Designing a nanobody against the endonuclease VapC

A cysteine sits on a helix of VapC, a tRNA(fMet)-specific endonuclease from Bacillota, and it is the only one at the site considered here. It shares that surface with leucines, aromatic residues, several glutamates and lysines, and a short polar loop. The binder is a nanobody of 118 residues, with binding loops called CDR1, CDR2 and CDR3. All structures and binding outcomes here are computed predictions, not measurements.

Target sequence: MVMLDTNMILRYLLNDNEDMALEAEDIIKKGQVYVTIEIIAEVVYVLKGVYSVEREKIKECLLIFLKEVTAVEEEVLKLGIETYARHNLDFPDCILYAYNKIKGYEIKTFDKKLLKLLNQTS

Starting nanobody: QVQLVESGGGMVQPGGSLRLSCAASGFTFIFFDMSWVRRAPGKGPEWVSTIRAIEGTTNYADSVKGRFTISRDNAKNTLYLQMNSLKPEDTALYYCAAQHVLTDFEHWGQGTQVTVSS

The two are predicted to dock like this:
């Protein structure tokens, strides 16, 4: 079983270093590659903050990527990604929203945007 | 090395059909939107069709809608264009183009010639 670090995932998604992107592709195609919400959160942070990638494009790219790897808590992760594209929340808050909707956790927050979203939908 | 190699062009009579292929290598094909662009003699490039990386959403120029079908095979890293009901105005050099979904990276092939004449 294999896990990829943030930099390997970034090289694969961005294809900005051909050799590294193809090396990552070879590892992913052999199968049994796992990712966690923590690592995907770092990928989202770098794509948005360093590469100025728009949220909708981040969602589109990650949904392609998740078809090729096994995500820990996949339902929570996918809803968090979708929420990130639709709302002006940082990614960790989108994951909290996803835990509320998927697992029923009560969320305590000072963030007014997150509170509004939690109260709009059941 | 990045390569896009078009094939399947040739001479065909009006009303005929051709299937173009574009074999891709040296980049992560699944993260690229793929397009066909054509260049008729003495004219600039004209966009023909795009198939997006996500879920295969397709778009066509009005001049080819209903006659051309774009498709991709991600397992074979190959893009296709099925061209039916060909007209003399479809005569052009047809290029395969790839555009990365997140960045400004794009790659172009050298093109394959399609000639529609009697």
């Amino acid at each position: 079983m294999v896990m990829l670090d943030t930099n390997m995932i970034l090289r694969y998604l961005l294809n900005d270093n051909e050799d590294m992107a193809l090396e990552a592709e070879d590892i992913i195609k052999k199968g049994q590659v796992y990712v966690t919400i923590e690592i995907i959160a770092e990928v989202v942070y770098v794509l948005k903050g360093v590469y100025s990638v728009e949220r909708e494009k981040i969602k589109e790219c990650l949904l392609i990527f998740l078809k090729e790897v096994t995500a820990v808590e996949e339902e929570v992760l996918k809803l968090g990604i979708e929420t990130y594209a639709r709302h002006n929340l940082d990614f960790p808050d989108c994951i909290l929203y996803a835990y509320n909707k998927i697992k029923g956790y009560e969320i305590k927050t000072f963030d007014k945007k997150l509170l509004k979203l939690l109260n709009q939908t059941s | 090395q990045v390569q896009l190699v078009e094939s399947g062009g040739g001479m065909v009579q009006p009303g005929g059909s051709l299937r173009l292929s574009c074999a891709a290598s040296g980049f992560t094909f699944i993260f690229f939107d793929m397009s066909w662009v054509r260049r008729a003699p003495g004219k600039g490039p004209e966009w023909v069709s795009t198939i997006r990386a996500i879920e295969g959403t397709t778009n066509y120029a009005d001049s080819v809608k209903g006659r051309f079908t774009i498709s991709r095979d991600n397992a074979k890293n190959t893009l296709y264009l099925q061209m039916n009901s060909l007209k003399p105005e479809d005569t052009a050099l047809y290029y395969c183009a790839a555009q990365h979904v997140l960045t400004d990276f794009e790659h172009w092939g050298q093109g394959t010639q399609v000639t529609v004449s009697s």

Residues are numbered sequentially along each chain, not by an antibody scheme. Each design makes one mutation in the parent, the best nanobody so far, so a mutated position always belongs to the binder.

1. The takeaway for V101->I is that predicted binding improves. Valine at this CDR3 position only grazes target K57, whereas isoleucine, one carbon larger, rests against target C61. The extra reach probably lets it cover more nonpolar surface. This design becomes the parent.

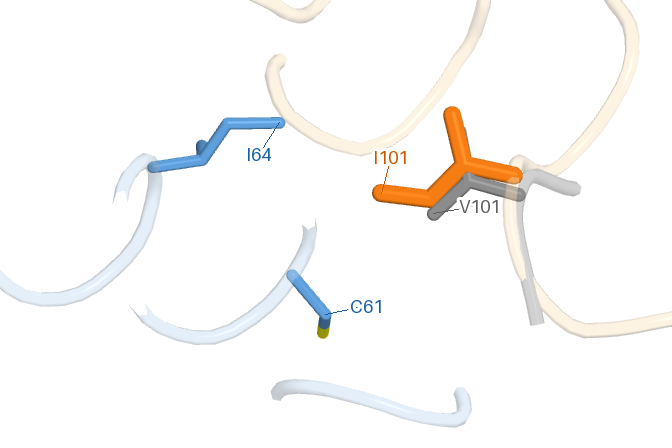
V101->I beside target C61 and I64, with the old side chain gray, the new one orange and target residues blue. The close-ups each come from a single predicted structure, whose polar contacts are dashed; the text goes by what most predictions agree on, which may be fewer bonds.

2. F29->I: modelled binding deteriorates sharply, and the parent stays. F29, in CDR1, makes only glancing contact with target E25, yet with isoleucine the nanobody cannot be placed reliably. Target contacts do not explain this; the ring may support the shape of the loop.

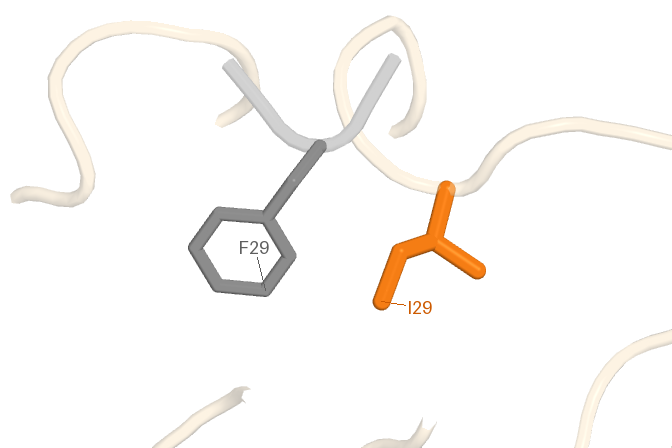
F29->I, with no target residue near enough to draw.

3. The T28->K design is predicted to bind less strongly than the parent. In CDR1, threonine nestles against target Y12, N15 and A21, hydrogen bonding to N15 and the Y12 backbone. Lysine still touches Y12 and forms salt bridges with target E25 and E68, but gives up the rest. Those charge pairs apparently cannot replace a close fit, so threonine stays.

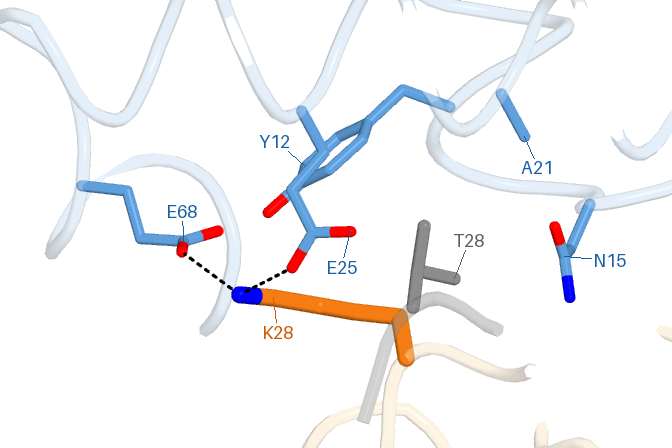
T28->K among target Y12, N15, A21, E25 and E68.

4. Against the target, F32->N is predicted to perform on par with the parent. The CDR1 phenylalanine brushes target N15, while asparagine finds no lasting partner. Elsewhere, binder I101 and D104 gain polar contacts with target K57, and binder T28 and F105 lose some packing. These shifts may offset each other, and the mutation is not kept.

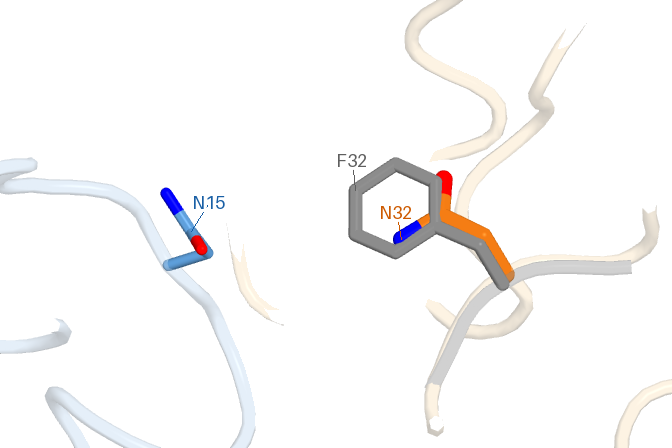
F32->N next to target N15.

5. Following T28->S, computed affinity decreases. Serine preserves the hydrogen bonds to target N15 but loses the one to the Y12 backbone, along with the packing against Y12, N15 and A21. Serine is threonine without its methyl group, which suggests that this bit of nonpolar bulk matters. The parent is unchanged.

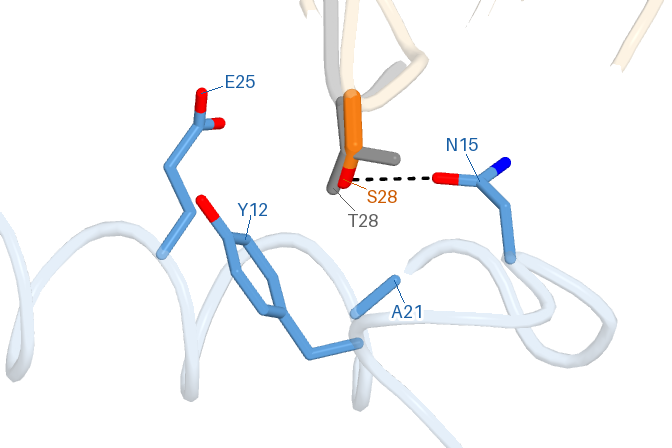
T28->S with target Y12, N15, A21 and E25.

6. For L102->E, the upshot is a large drop in predicted binding. The CDR3 leucine lies against target L14, K57 and C61; the glutamate design has no dependable bound arrangement. Although a lysine is nearby, stripping water from a carboxylate on this largely nonpolar patch probably costs too much. Leucine stays.

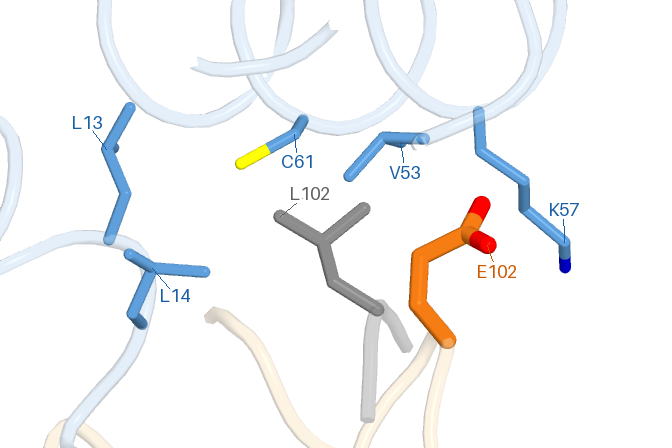
L102->E laid onto the parent's pose, with target L13, L14, V53, K57 and C61.

7. G26->Q: predicted binding holds steady. Glycine and glutamine alike only skim target E18 and L22, so this CDR1 position appears peripheral. Binder F105 loses contact with target N15 and D16 at no evident cost. The parent keeps glycine.

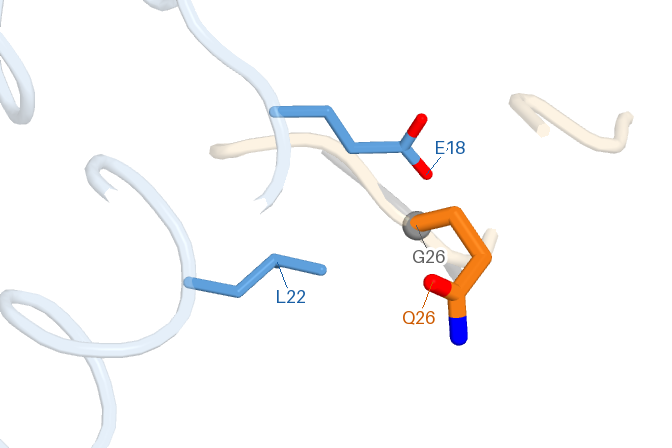
G26->Q near target E18 and L22.

8. The F31->R design is expected to bind far less strongly than the parent and is dropped. This CDR1 ring sits among target Y12, L13, C61, I64 and F65, a hydrophobic cluster spanning two helices. With arginine, no trustworthy complex emerges, plausibly because its charged tip is poorly accommodated there.

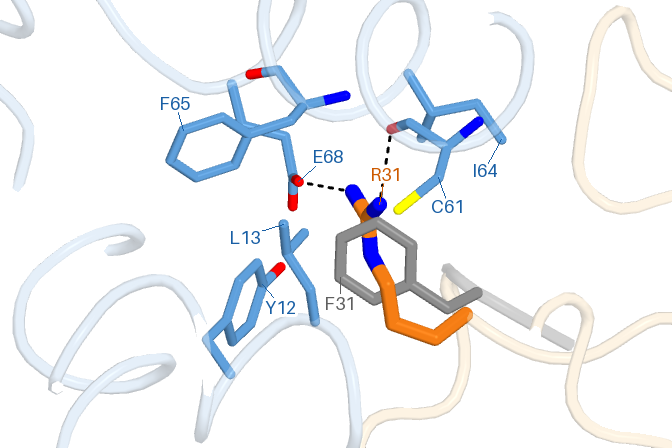
F31->R amid target Y12, L13, C61, I64, F65 and E68.

9. H100->Y performs far worse than the parent in the prediction. The CDR3 histidine hydrogen bonds to the backbone of target L13 and leans on target L14. Tyrosine leaves the nanobody's placement uncertain; it may be too long to offer a donor at the same spot. Histidine is retained.

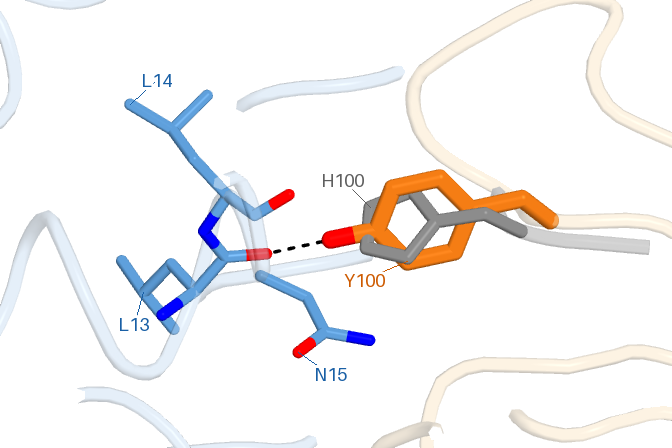
H100->Y beside target L13, L14 and N15.

10. With T28->V, predicted affinity increases. Valine trades threonine's hydroxyl for a methyl, losing the side-chain hydrogen bonding while its backbone still bonds to target N15. It keeps the packing against target Y12, N15 and A21 and adds E25. A compact, branched shape seems to matter more than the hydroxyl. This design, carrying V28 and I101, is the new parent.

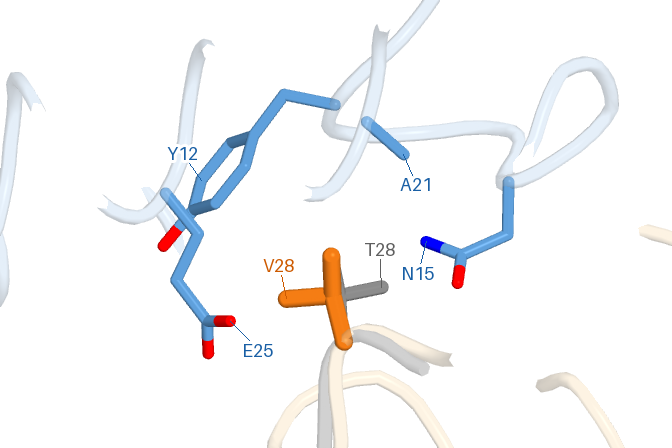
T28->V among target Y12, N15, A21 and E25.

11. The takeaway for F105->Y is that modelled binding holds steady. Phenylalanine in CDR3 covers target loop residues N15 and D16, and tyrosine keeps only N15. The added hydroxyl makes no hydrogen bond to the target, and the mutation is not adopted.

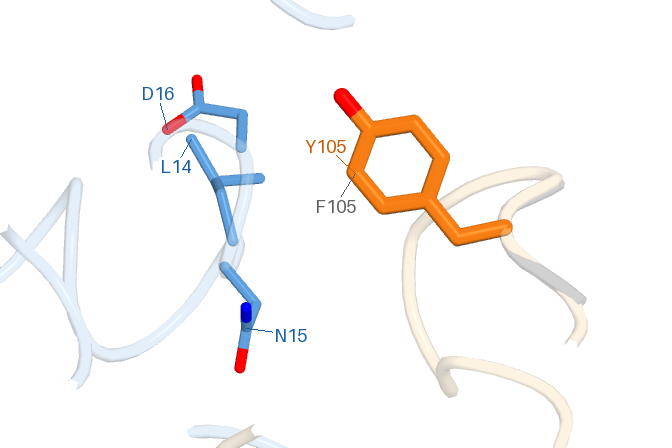
F105->Y by target L14, N15 and D16.

12. I54->P: predicted binding stays level with the parent. In CDR2, isoleucine touches target E60 and I64, while proline holds on to I64 alone. The loop apparently tolerates proline's constrained backbone, and the lost contact seems to be worth little. Isoleucine stays.

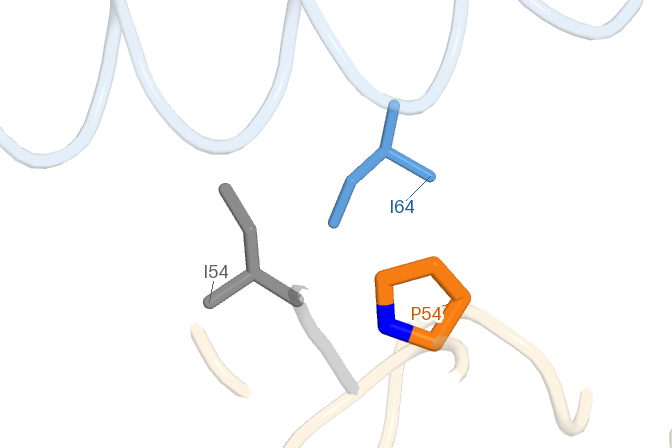
I54->P with target I64, the parent laid onto the new pose.

13. The L102->D design is predicted to bind much more weakly than the parent and is discarded. Leucine's fit against target L14, K57 and C61 gives way to an unreliable complex. Aspartate is close to leucine in size and branching, so this result, like that for glutamate, points to charge and lost hydrophobic surface as the problem.

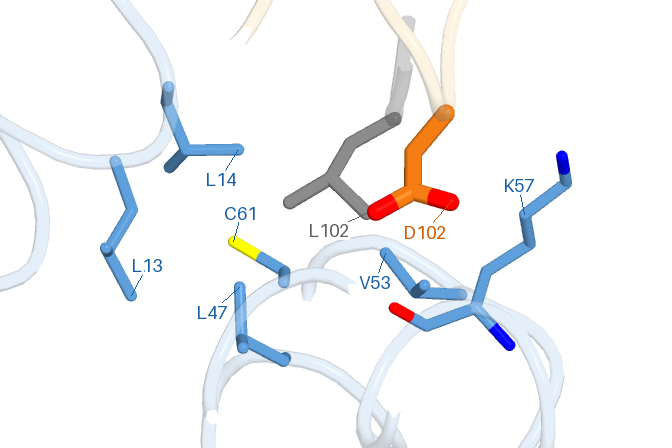
L102->D laid onto the parent's pose, with target L13, L14, L47, V53, K57 and C61.

14. Against the target, G26->K is computed to match the parent. Like glycine, lysine makes only slight contact with target E18 and L22, and it forms no salt bridge with the glutamate. Its charge probably remains in water. The parent is unchanged.

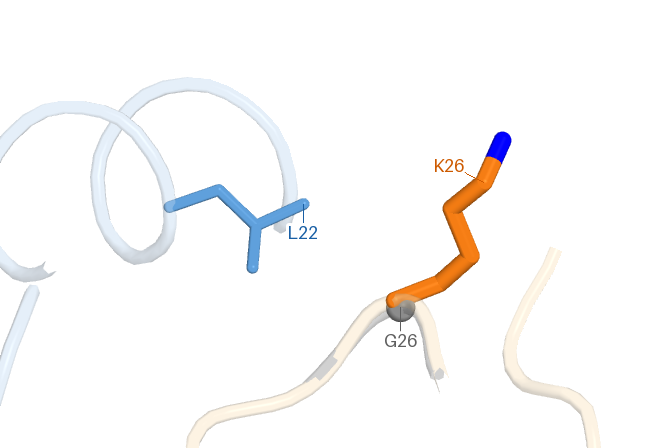
G26->K near target L22.

15. After H100->N, expected affinity decreases. Asparagine keeps the hydrogen bond to the backbone of target L13, but loses histidine's bond to the L14 backbone and its packing on that residue. Binder F105 also lifts off target N15 and D16. The smaller amide seems to do only part of the ring's job, so histidine stays.

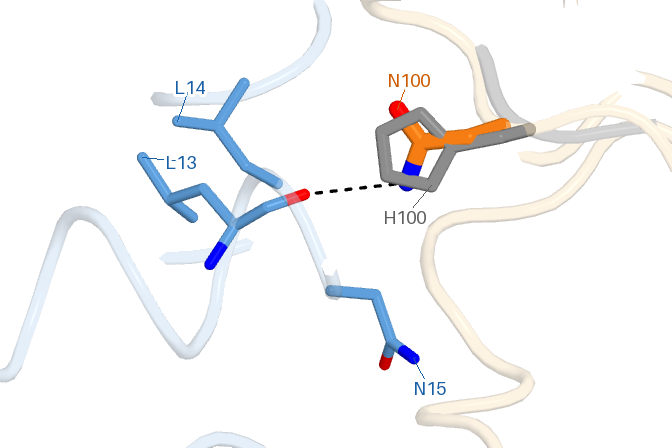
H100->N beside target L13, L14 and N15.

16. For V28->Y, the result is a steep fall in predicted binding. Tyrosine touches all of valine's partners, adds target L22 and hydrogen bonds to the backbone of target Y12. However, its own backbone no longer bonds to target N15, and binder F32 and F105 lose N15 too. The bulky ring may push the binder off that loop, a reminder that added contacts need not mean a better fit. Valine stays.

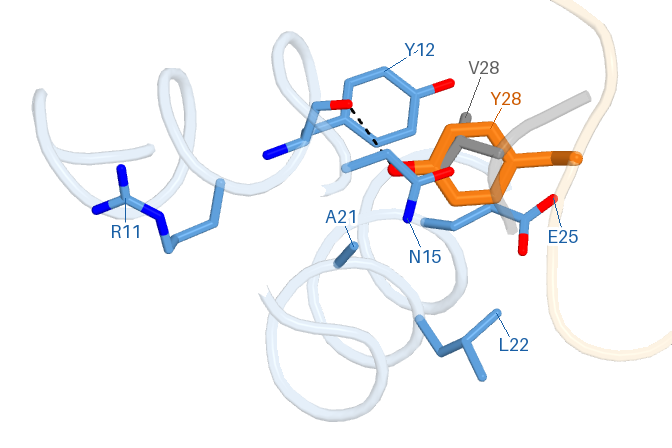
V28->Y among target R11, Y12, N15, A21, L22 and E25.

17. I54->Y: computed binding improves over the parent. Isoleucine meets target E60 and I64; tyrosine lies along target I64, K67 and E68 and hydrogen bonds to E68. A broad ring with a polar tip plausibly suits this border between nonpolar and charged surface. Binder L102 also gains contact with target L13, although binder D33 now nears the like-charged target E60. This design becomes the parent.

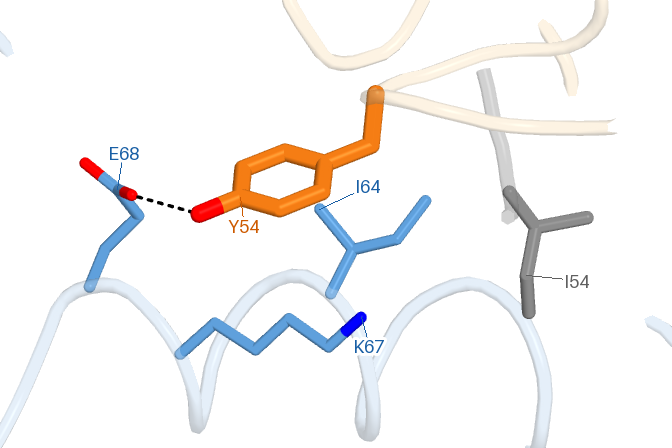
I54->Y with target I64, K67 and E68, the previous parent laid onto the new pose.

18. The Q99->E design is predicted to bind about as strongly as the parent. Neither side chain at this CDR3 position engages the target consistently, which likely explains why the new charge matters little. Binder F105 slips off target D16, and the mutation is not kept.

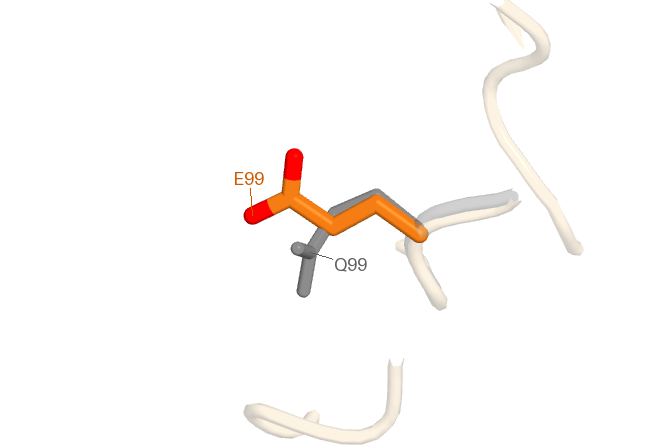
Q99->E, with no target residue near enough to draw.

19. D104->G performs on par with the parent in the prediction. Neither aspartate nor glycine holds a stable target contact from this CDR3 position. Binder R52 moves away from the like-charged target K57 and binder F105 loses target D16, with no clear net effect. The parent stands.

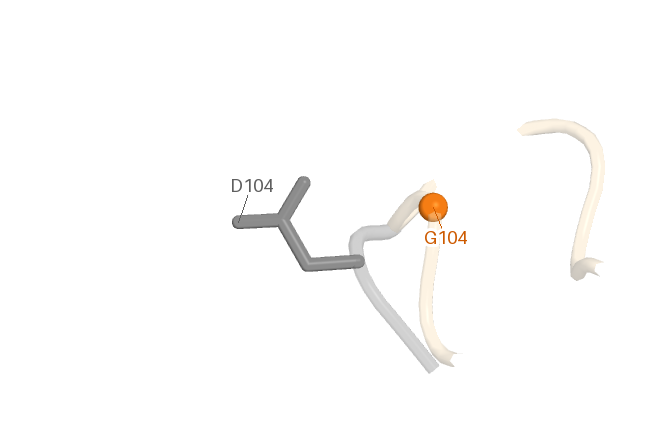
D104->G, with no target residue close enough to show.

The best design overall is design 17, T28->V/I54->Y/V101->I, which is predicted to bind far better than the starting nanobody and has a confidently modelled interface.

Final nanobody: QVQLVESGGGMVQPGGSLRLSCAASGFVFIFFDMSWVRRAPGKGPEWVSTIRAYEGTTNYADSVKGRFTISRDNAKNTLYLQMNSLKPEDTALYYCAAQHILTDFEHWGQGTQVTVSS

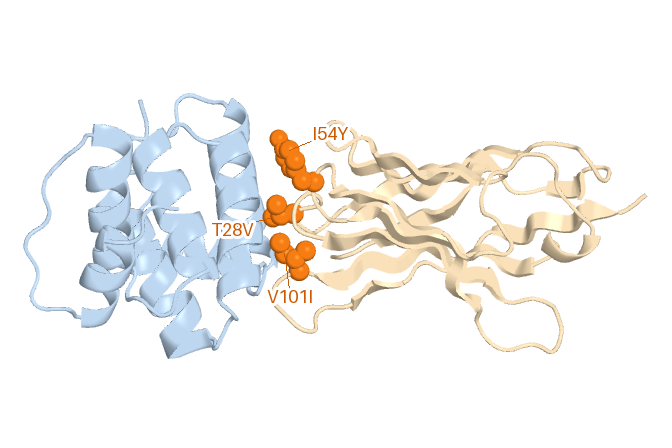
The final complex, with the target pale blue, the binder pale orange and the side chains changed by T28->V/I54->Y/V101->I as orange spheres.

The predictions favor a binder that covers the nonpolar surface around target C61 with hydrophobic side chains: phenylalanine at binder position 31, isoleucine at 101 and leucine at 102. They favor histidine at 100, which reaches the backbone of target L13 and L14, and a compact, branched valine at 28, whose backbone bonds to target N15. At 54 they prefer tyrosine, lying across target I64, K67 and E68. Binder I30 packs nearby and binder R52 pairs with target E60, though neither is tested by mutation.

The same predictions argue against arginine at binder position 31, acids at 102, and tyrosine or asparagine at 100. They also disfavor side chains at 28 that are smaller or much larger than valine, and replacing F29 with isoleucine, despite its slight target contact. Binder positions 26, 32, 99, 104 and 105 tolerate the mutations tried, but none of those raises predicted affinity.